# Editing a minibinder against a SnoaL-like protein

Our target was a SnoaL-like domain-containing protein from Pseudomonadota: MGKLYDTYQNLRQASLDRDDEAFLGFLTEDIEYHYHVGTRPLIGKEWVQKFLNKYREVTANPVWRVDNYAEKDNLLFVEGYEEYLDTRTNETIAHPYMGILEFHDGKIAKWRDYFEWDSKKEA

We began with this 93-residue minibinder: SDLERRIRELAAKVEEDPDAPLDYDEVEELVRELAARIRRGDRGDARTARLIYDLLQILGNLVMFAFFSGDKALIREFRDLDREAEAEFEAAR

Predicted complex (target, then binder):
Amino acid sequence: MGKLYDTYQNLRQASLDRDDEAFLGFLTEDIEYHYHVGTRPLIGKEWVQKFLNKYREVTANPVWRVDNYAEKDNLLFVEGYEEYLDTRTNETIAHPYMGILEFHDGKIAKWRDYFEWDSKKEA
Amino acid sequence: SDLERRIRELAAKVEEDPDAPLDYDEVEELVRELAARIRRGDRGDARTARLIYDLLQILGNLVMFAFFSGDKALIREFRDLDREAEAEFEAAR
Repeated sequence: MGKLYDTYQNLRQASLDRDDEAFLGFLTEDIEYHYHVGTRPLIGKEWVQKFLNKYREVTANPVWRVDNYAEKDNLLFVEGYEEYLDTRTNETIAHPYMGILEFHDGKIAKWRDYFEWDSKKEA
Repeated sequence: SDLERRIRELAAKVEEDPDAPLDYDEVEELVRELAARIRRGDRGDARTARLIYDLLQILGNLVMFAFFSGDKALIREFRDLDREAEAEFEAAR
């Protein structure tokens, strides 16, 4: 198991545990976070914290599955599946994803999340 | 100017309360008015650069919160406006 992937798994567990302090601790101060590629990224932990606050407020029942990964130099590539309940609409948001994470000094400095967004889980 | 005042007031409102209800038609109008001003050649001064920054922060906030709404049309609309504003700023360099 790769060192970058181990860190990603710990970050994923922190998110599932709703432990924002631990989650942010895996990031650089100037993290460039593309929560959805095609949308302007969030820069810095302050904006990532705002993202986490909203996520906590309006979601439930998270699934963050990792199916495959690869490491090259300081880059981690992952693919998997995500879902969560939107508690405002009672609809499940669900999609496969691919992620590219760039590490600097053992922390995530850039993170790009690629997916075609689908707000509804079909029966 | 009136455009500058409106943008700064809206930016201050969002900074005070990121969840404050906004008039999306007004935000769209302000983006279009600022883009028109930049196209007329008023693009290179610090005052214009600050207005661009303020509008991009507002749009970034709106797009992020719209993402959680599950409303794909709204997300596309604000991303398109955000990209248009960024393109105008880039062209001004």

Let's look at the site. The target's helical side offered aromatic W47, F51 and Y55 alongside K50 and K54, while its loops supplied Y35, H36, T39, R40, F115 and W117. The binder met these mainly through helices 3 and 4.

All structures and binding outcomes here were predicted by computer, not measured. Each candidate was made from the best design so far, which I'll call the reference, and compared with it.

## Along binder helices 3 and 4

Predicted affinity after L59P, M64Y and S69Q stood far below that of the reference. Binder M64 had nestled among target Y35, L42, K50 and F51, whereas L59 and S69 only grazed the target. The candidate could not be placed reliably, so we can only infer a cause: proline may have disrupted helix 3, or tyrosine may have crowded the methionine's site.

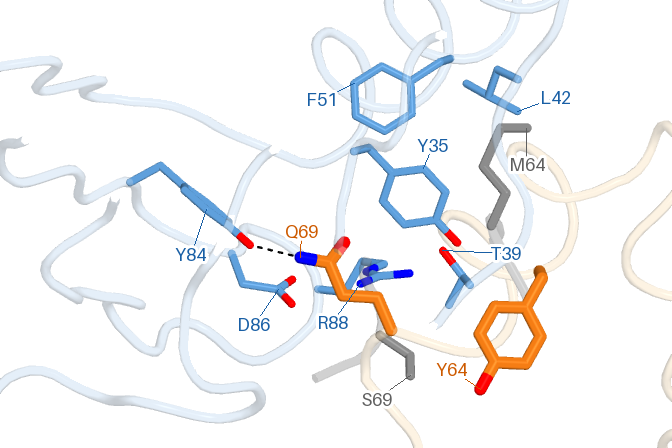
Binder edits M64Y and S69Q, with old side chains in gray, new ones in orange, and target residues including Y35, F51 and D86 in blue. Only one of the repeated predictions is pictured each time, with dashes for its possible hydrogen bonds; the text follows the consensus of the predictions, so the two can differ.

Under L59M, K72E and R79K, computed affinity went down. Binder K72 had rested against target W117 and D118, and binder R79 had hydrogen-bonded to target H36. No dependable pose emerged. Glutamate might have repelled target D118, or lysine might have missed the arginine's hydrogen bond.

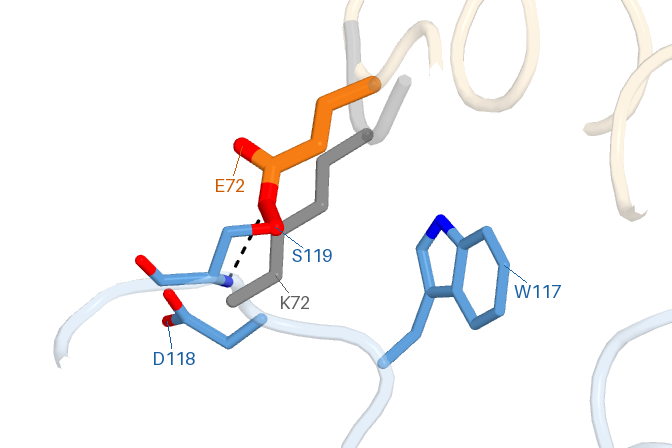
Binder edit K72E beside target W117, D118 and S119.

The modeling suggested that I75D with R79F loosened binding. Binder I75 had leaned on target W117, and R79 had reached target H36 and T39. The new arrangement was uncertain, but burying aspartate against a ring is generally costly, and phenylalanine cannot supply arginine's hydrogen bond.

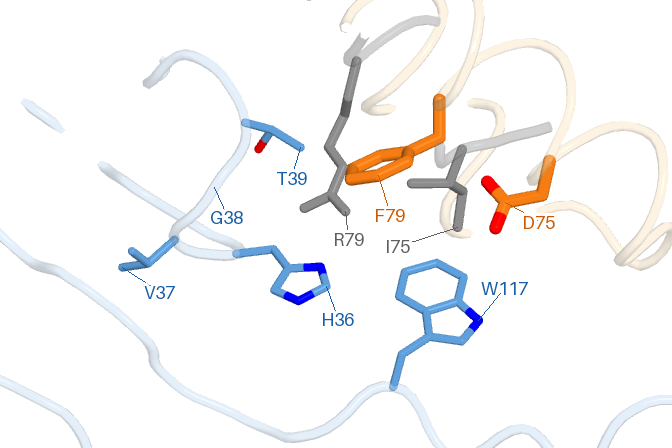
Binder edits I75D and R79F with target H36, T39 and W117.

When V63W, F68S and K72V were introduced, the predicted complex was far weaker, with no trustworthy pose. Binder F68 had lain against target F51, K54, Y55 and V58, a surface serine could hardly cover. Added bulk at lightly engaged binder position 63, or shorter reach from position 72 toward target W117, may also have hurt.

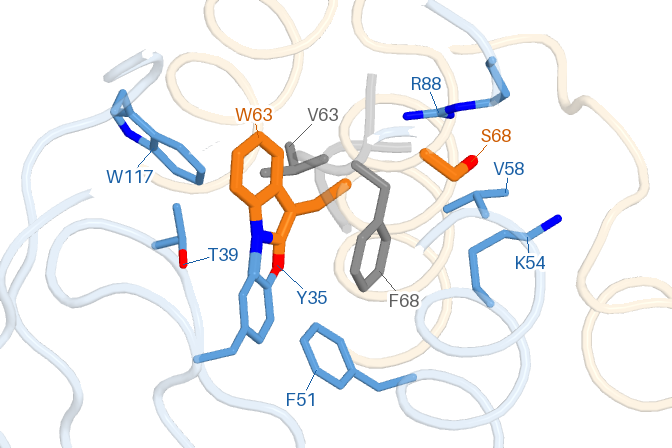
Binder edits F68S and V63W with target Y35, T39, F51, K54 and V58.

## Around the target's H36 and R40 loop

Next, I75Y in the binder: predicted to be a far better binder than the reference. Isoleucine had touched just target W117. Tyrosine kept that contact, extended to target H36 and T39, and hydrogen-bonded to H36. A ring tipped with a hydroxyl plausibly suited this partly aromatic, partly polar patch. Elsewhere, binder Q57 gained a hydrogen bond to target W47, and binder F67 a backbone hydrogen bond to target W117. This candidate became the reference.

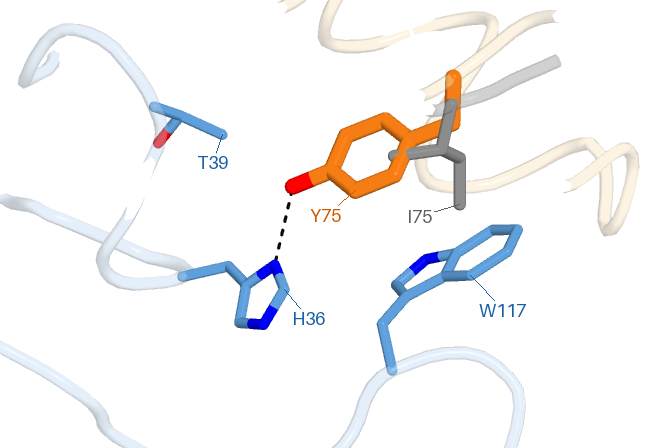
Binder edit I75Y with target H36, T39 and W117.

What D82A produced was weaker predicted binding. Binder D82 had formed a salt bridge with target R40, while alanine made no lasting contact. Binder L56 also lost its backbone hydrogen bond to that arginine. Binder E86 picked up a salt bridge to it, apparently without making up the difference, so the placement of the negative charge seemed to matter.

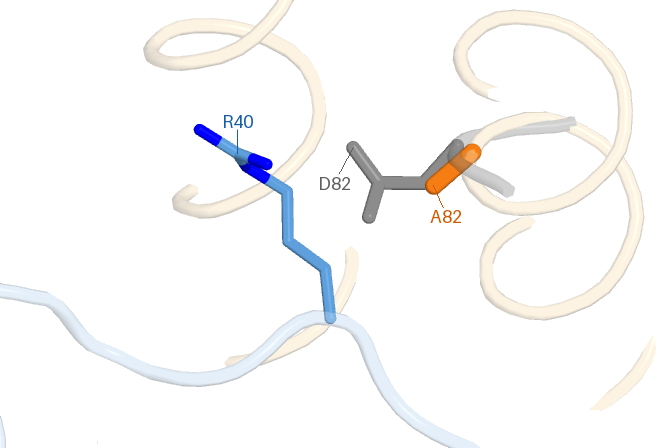
Binder edit D82A beside target R40.

## The aromatic patch around target W117

Expected affinity after L59Y, M64G and F67K fell far below the reference's. Binder F67 had sat among target Y35, H36, F51, F115 and W117, and binder M64 against target W47, K50 and F51. Without a reliable pose, we have only chemistry to go on: lysine brought charge to an aromatic cluster, and glycine removed a packing side chain and may have destabilized the helix.

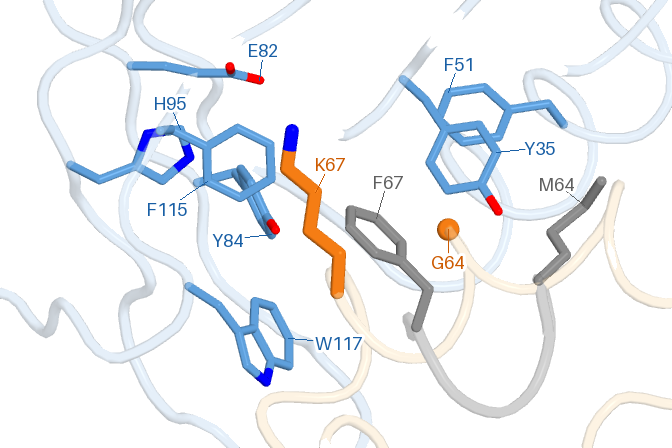
Binder edits F67K and M64G with target Y35, F51, F115 and W117.

Under L59I, F67V and R83Y, predicted affinity dropped sharply. Binder V67 still met target Y35, H36 and F115, but lost F51 and W117, including the backbone hydrogen bond. Binder Y83 lay against target T39 in place of a hydrogen bond to the target G38 backbone, and binder I59 made no steady contact. Hydrophobicity alone may have been insufficient at position 67, though that edit was not isolated.

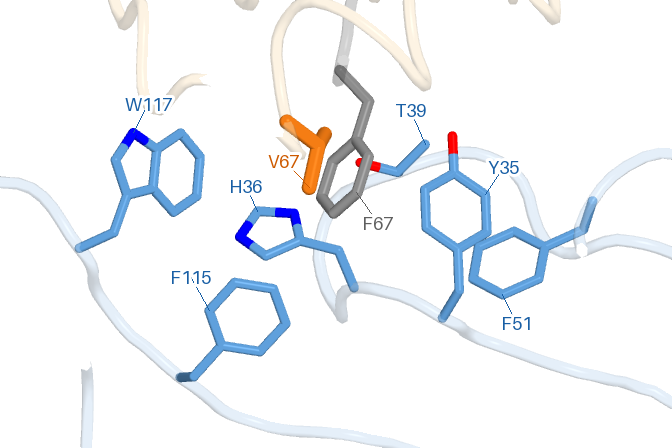
Binder edit F67V with target Y35, H36, F51, F115 and W117.

The modeled complex suggested that K72R left binding about the same, so the edit was not kept. Arginine rested on target W117 just as lysine had, as we might expect of two long, positive side chains.

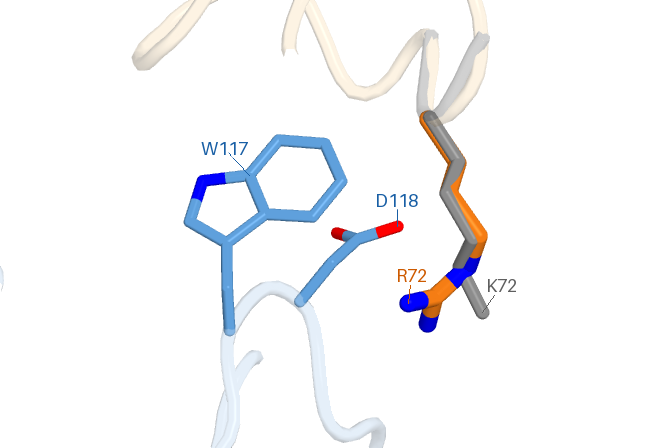
Binder edit K72R beside target W117 and D118.

When D71E, K72E and E86A were introduced, predicted binding was essentially no different, and the reference stayed. Binder position 71 still skimmed target W117, E72 still packed against it, and binder A86 kept only a faint contact with target R40. Position 72 thus seemed to contribute packing more than charge. That cautions against blaming K72E for the earlier loss, although the background had since changed.

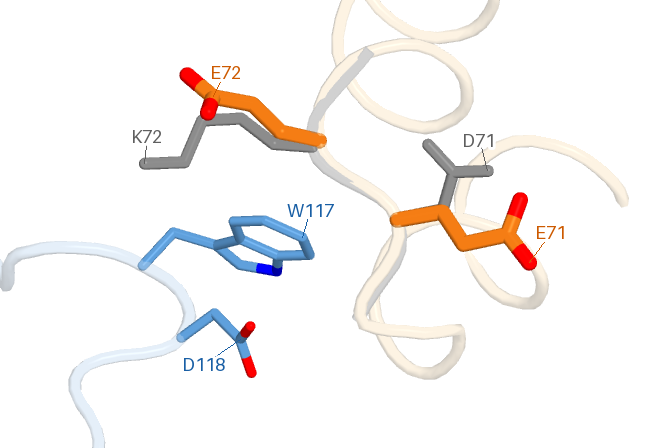
Binder edits D71E and K72E with target W117 and D118.

## The helical face at target F51 and K54

Now D19W, M64F and R79L in the binder: expected to bind far more poorly than the reference. Binder W19 packed against target K54 where aspartate had made a salt bridge. Binder F64 met target Y35 and F51 but left W47 and K50, and binder L79 kept target T39 but lost G38. Any of these could have contributed.

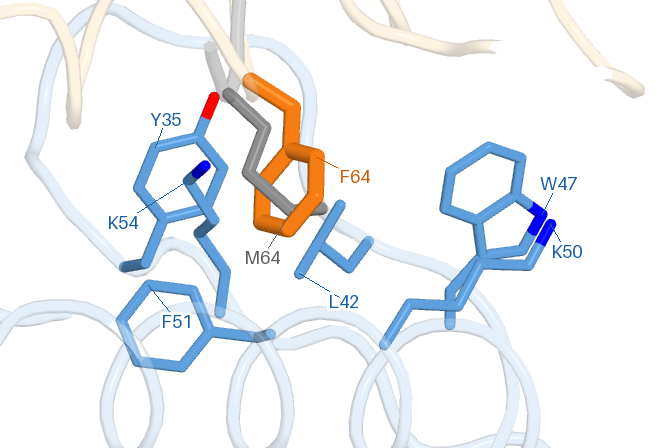
Binder edit M64F with target Y35, W47, K50 and F51.

What V63I, F68T and K72R produced was much weaker computed binding. Binder T68 retained target F51 and K54 but lost Y55, V58 and a backbone hydrogen bond to R88. Binder I63 only brushed the target, and binder R72 hydrogen-bonded to the target W117 backbone while approaching the like charge of target K121. Because K72R alone had been neutral, suspicion fell on the other edits, particularly the loss of the ring.

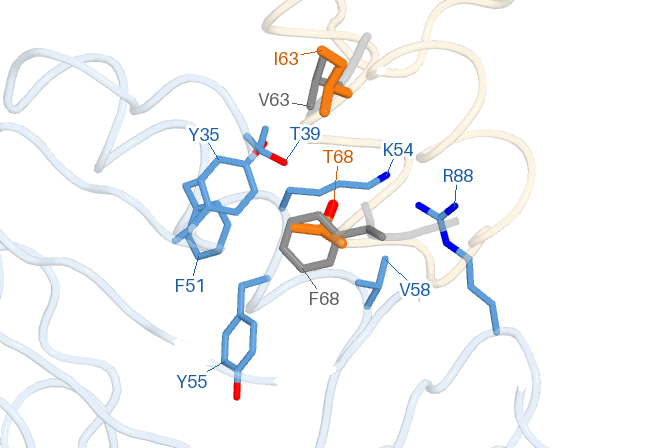
Binder edits F68T and V63I with target T39, F51, K54, Y55 and V58.

Modeled affinity after D19T and S69R stood far below that of the reference. Binder T19 gave up the salt bridge to target K54, and binder R69, like serine, scarcely reached target R88. Hydrogen bonds to target W47 and W117 also disappeared elsewhere. Both candidates lacking binder D19 fared badly, hinting that its charge was useful despite nearby target E57, but neither changed it alone.

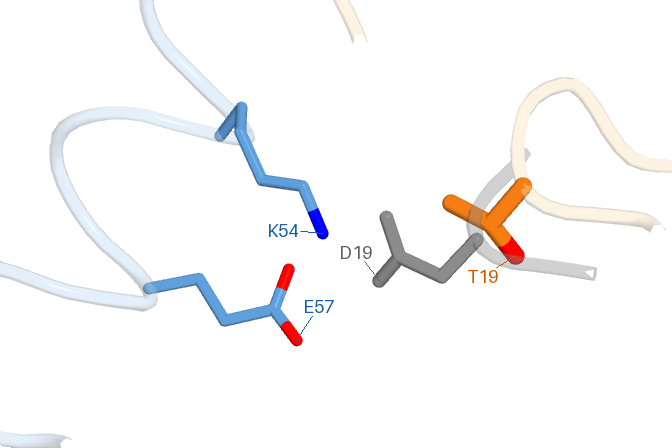
Binder edit D19T with target K54 and E57.

## Binder helix 3 across target R40, W47 and K54

Under Q57N and G60T, predicted affinity went up, and both edits were carried forward. Binder N57 stayed against target W47 but lost glutamine's hydrogen bond. At binder position 60, glycine had hardly met the target, whereas threonine hydrogen-bonded to target R40 and packed against W47. Its hydroxyl and methyl plausibly suited those two neighbors, though the gain belonged to the pair of edits.

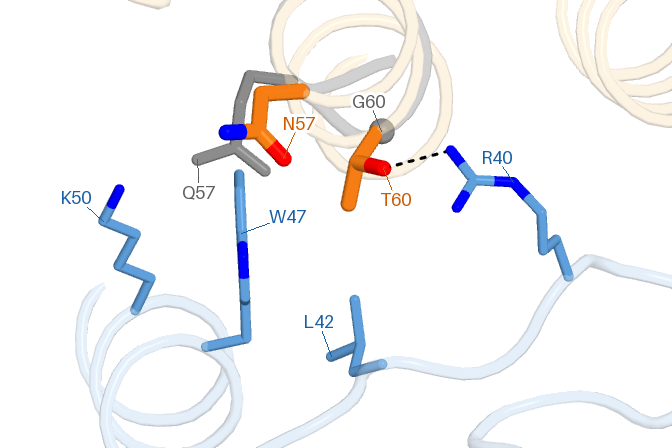
Binder edits Q57N and G60T with target R40, L42, W47 and K50.

The modeled complex suggested that N61Y with V63D greatly loosened binding. Locally, contacts grew: binder Y61 reached target K50 as well as W47, and binder D63 hydrogen-bonded to the target R40 backbone. But R40 lost its salt bridge to binder D82 and its backbone hydrogen bond with binder L56, pairing with binder E86 instead. We saw that same exchange with D82A. Partly burying the new aspartate may have added a cost.

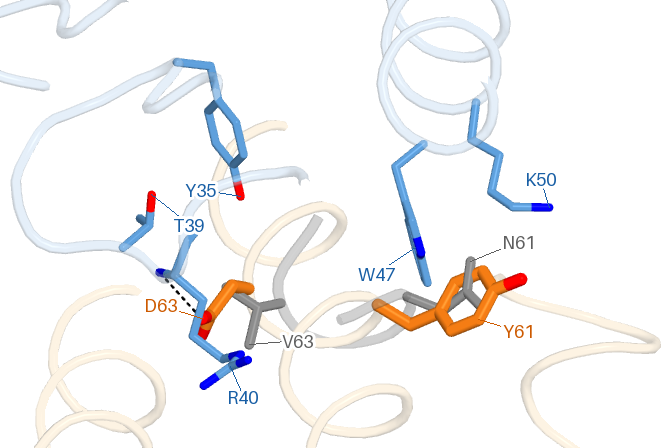
Binder edits N61Y and V63D with target Y35, R40, W47 and K50.

When M64Q was introduced, the computed complex was weaker. Methionine had contacted target K50 and F51 in this reference, while glutamine contacted target Y35, L42 and F51. The two are similar in length, so the likely problem was a polar amide in largely nonpolar surroundings.

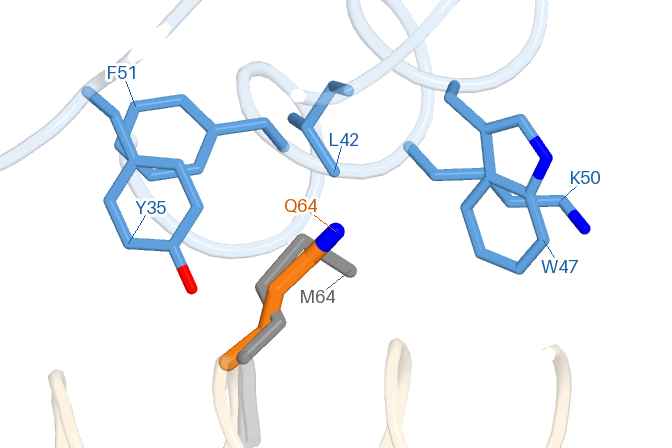
Binder edit M64Q with target Y35, L42, K50 and F51.

Then D54E, L56K and F65M in the binder: predicted to bind better than the reference, and all three were kept. Binder M65 settled against target K54, which phenylalanine had only grazed. Binder K56 preserved the backbone hydrogen bond to target R40 but lost leucine's packing, and binder position 54 had no steady target contact before or after. Binder F68 also lost target V58. Flexible methionine may have fitted better, but these contacts did not clearly explain the gain.

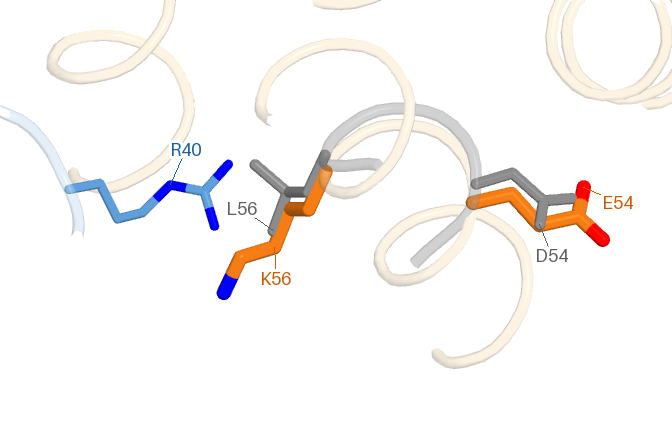
Binder edits L56K and D54E with target R40.

## The whole interface

That candidate was the best overall, with far better predicted binding than the start. It carried D54E, L56K, Q57N, G60T, F65M and I75Y: SDLERRIRELAAKVEEDPDAPLDYDEVEELVRELAARIRRGDRGDARTARLIYELKNILTNLVMMAFFSGDKALYREFRDLDREAEAEFEAAR

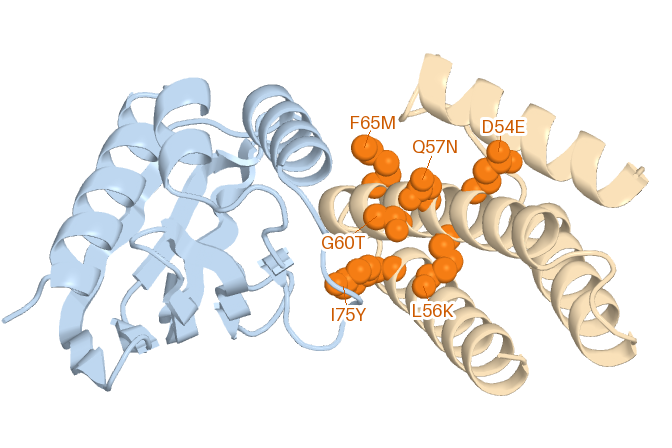
The final complex, with the target in pale blue, the binder in pale orange, and side chains that differ from the start as orange spheres.

So what did this target want? The predictions favored a nonpolar center on binder helix 3, with methionine at 64 and phenylalanines at 67 and 68 covering the target's aromatic surface. The clearest single preference was tyrosine at binder position 75, packing against target W117 while hydrogen-bonding to target H36 and, in the final design, T39.

Around that center, they favored acidic binder residues at 82 and 19, facing target R40 and K54 respectively. Binder T60 with N57 near target W47, and binder M65 against target K54, were favored within their groups of edits. Binder position 72 tolerated long side chains of either charge once Y75 was present.

The predictions argued against a polar amide at binder position 64 and against removing the acid at 82. Less directly, from combined edits, they discouraged losing the rings at 67 and 68 or the acid at 19, placing aspartate at 63 or 75, and putting proline into helix 3.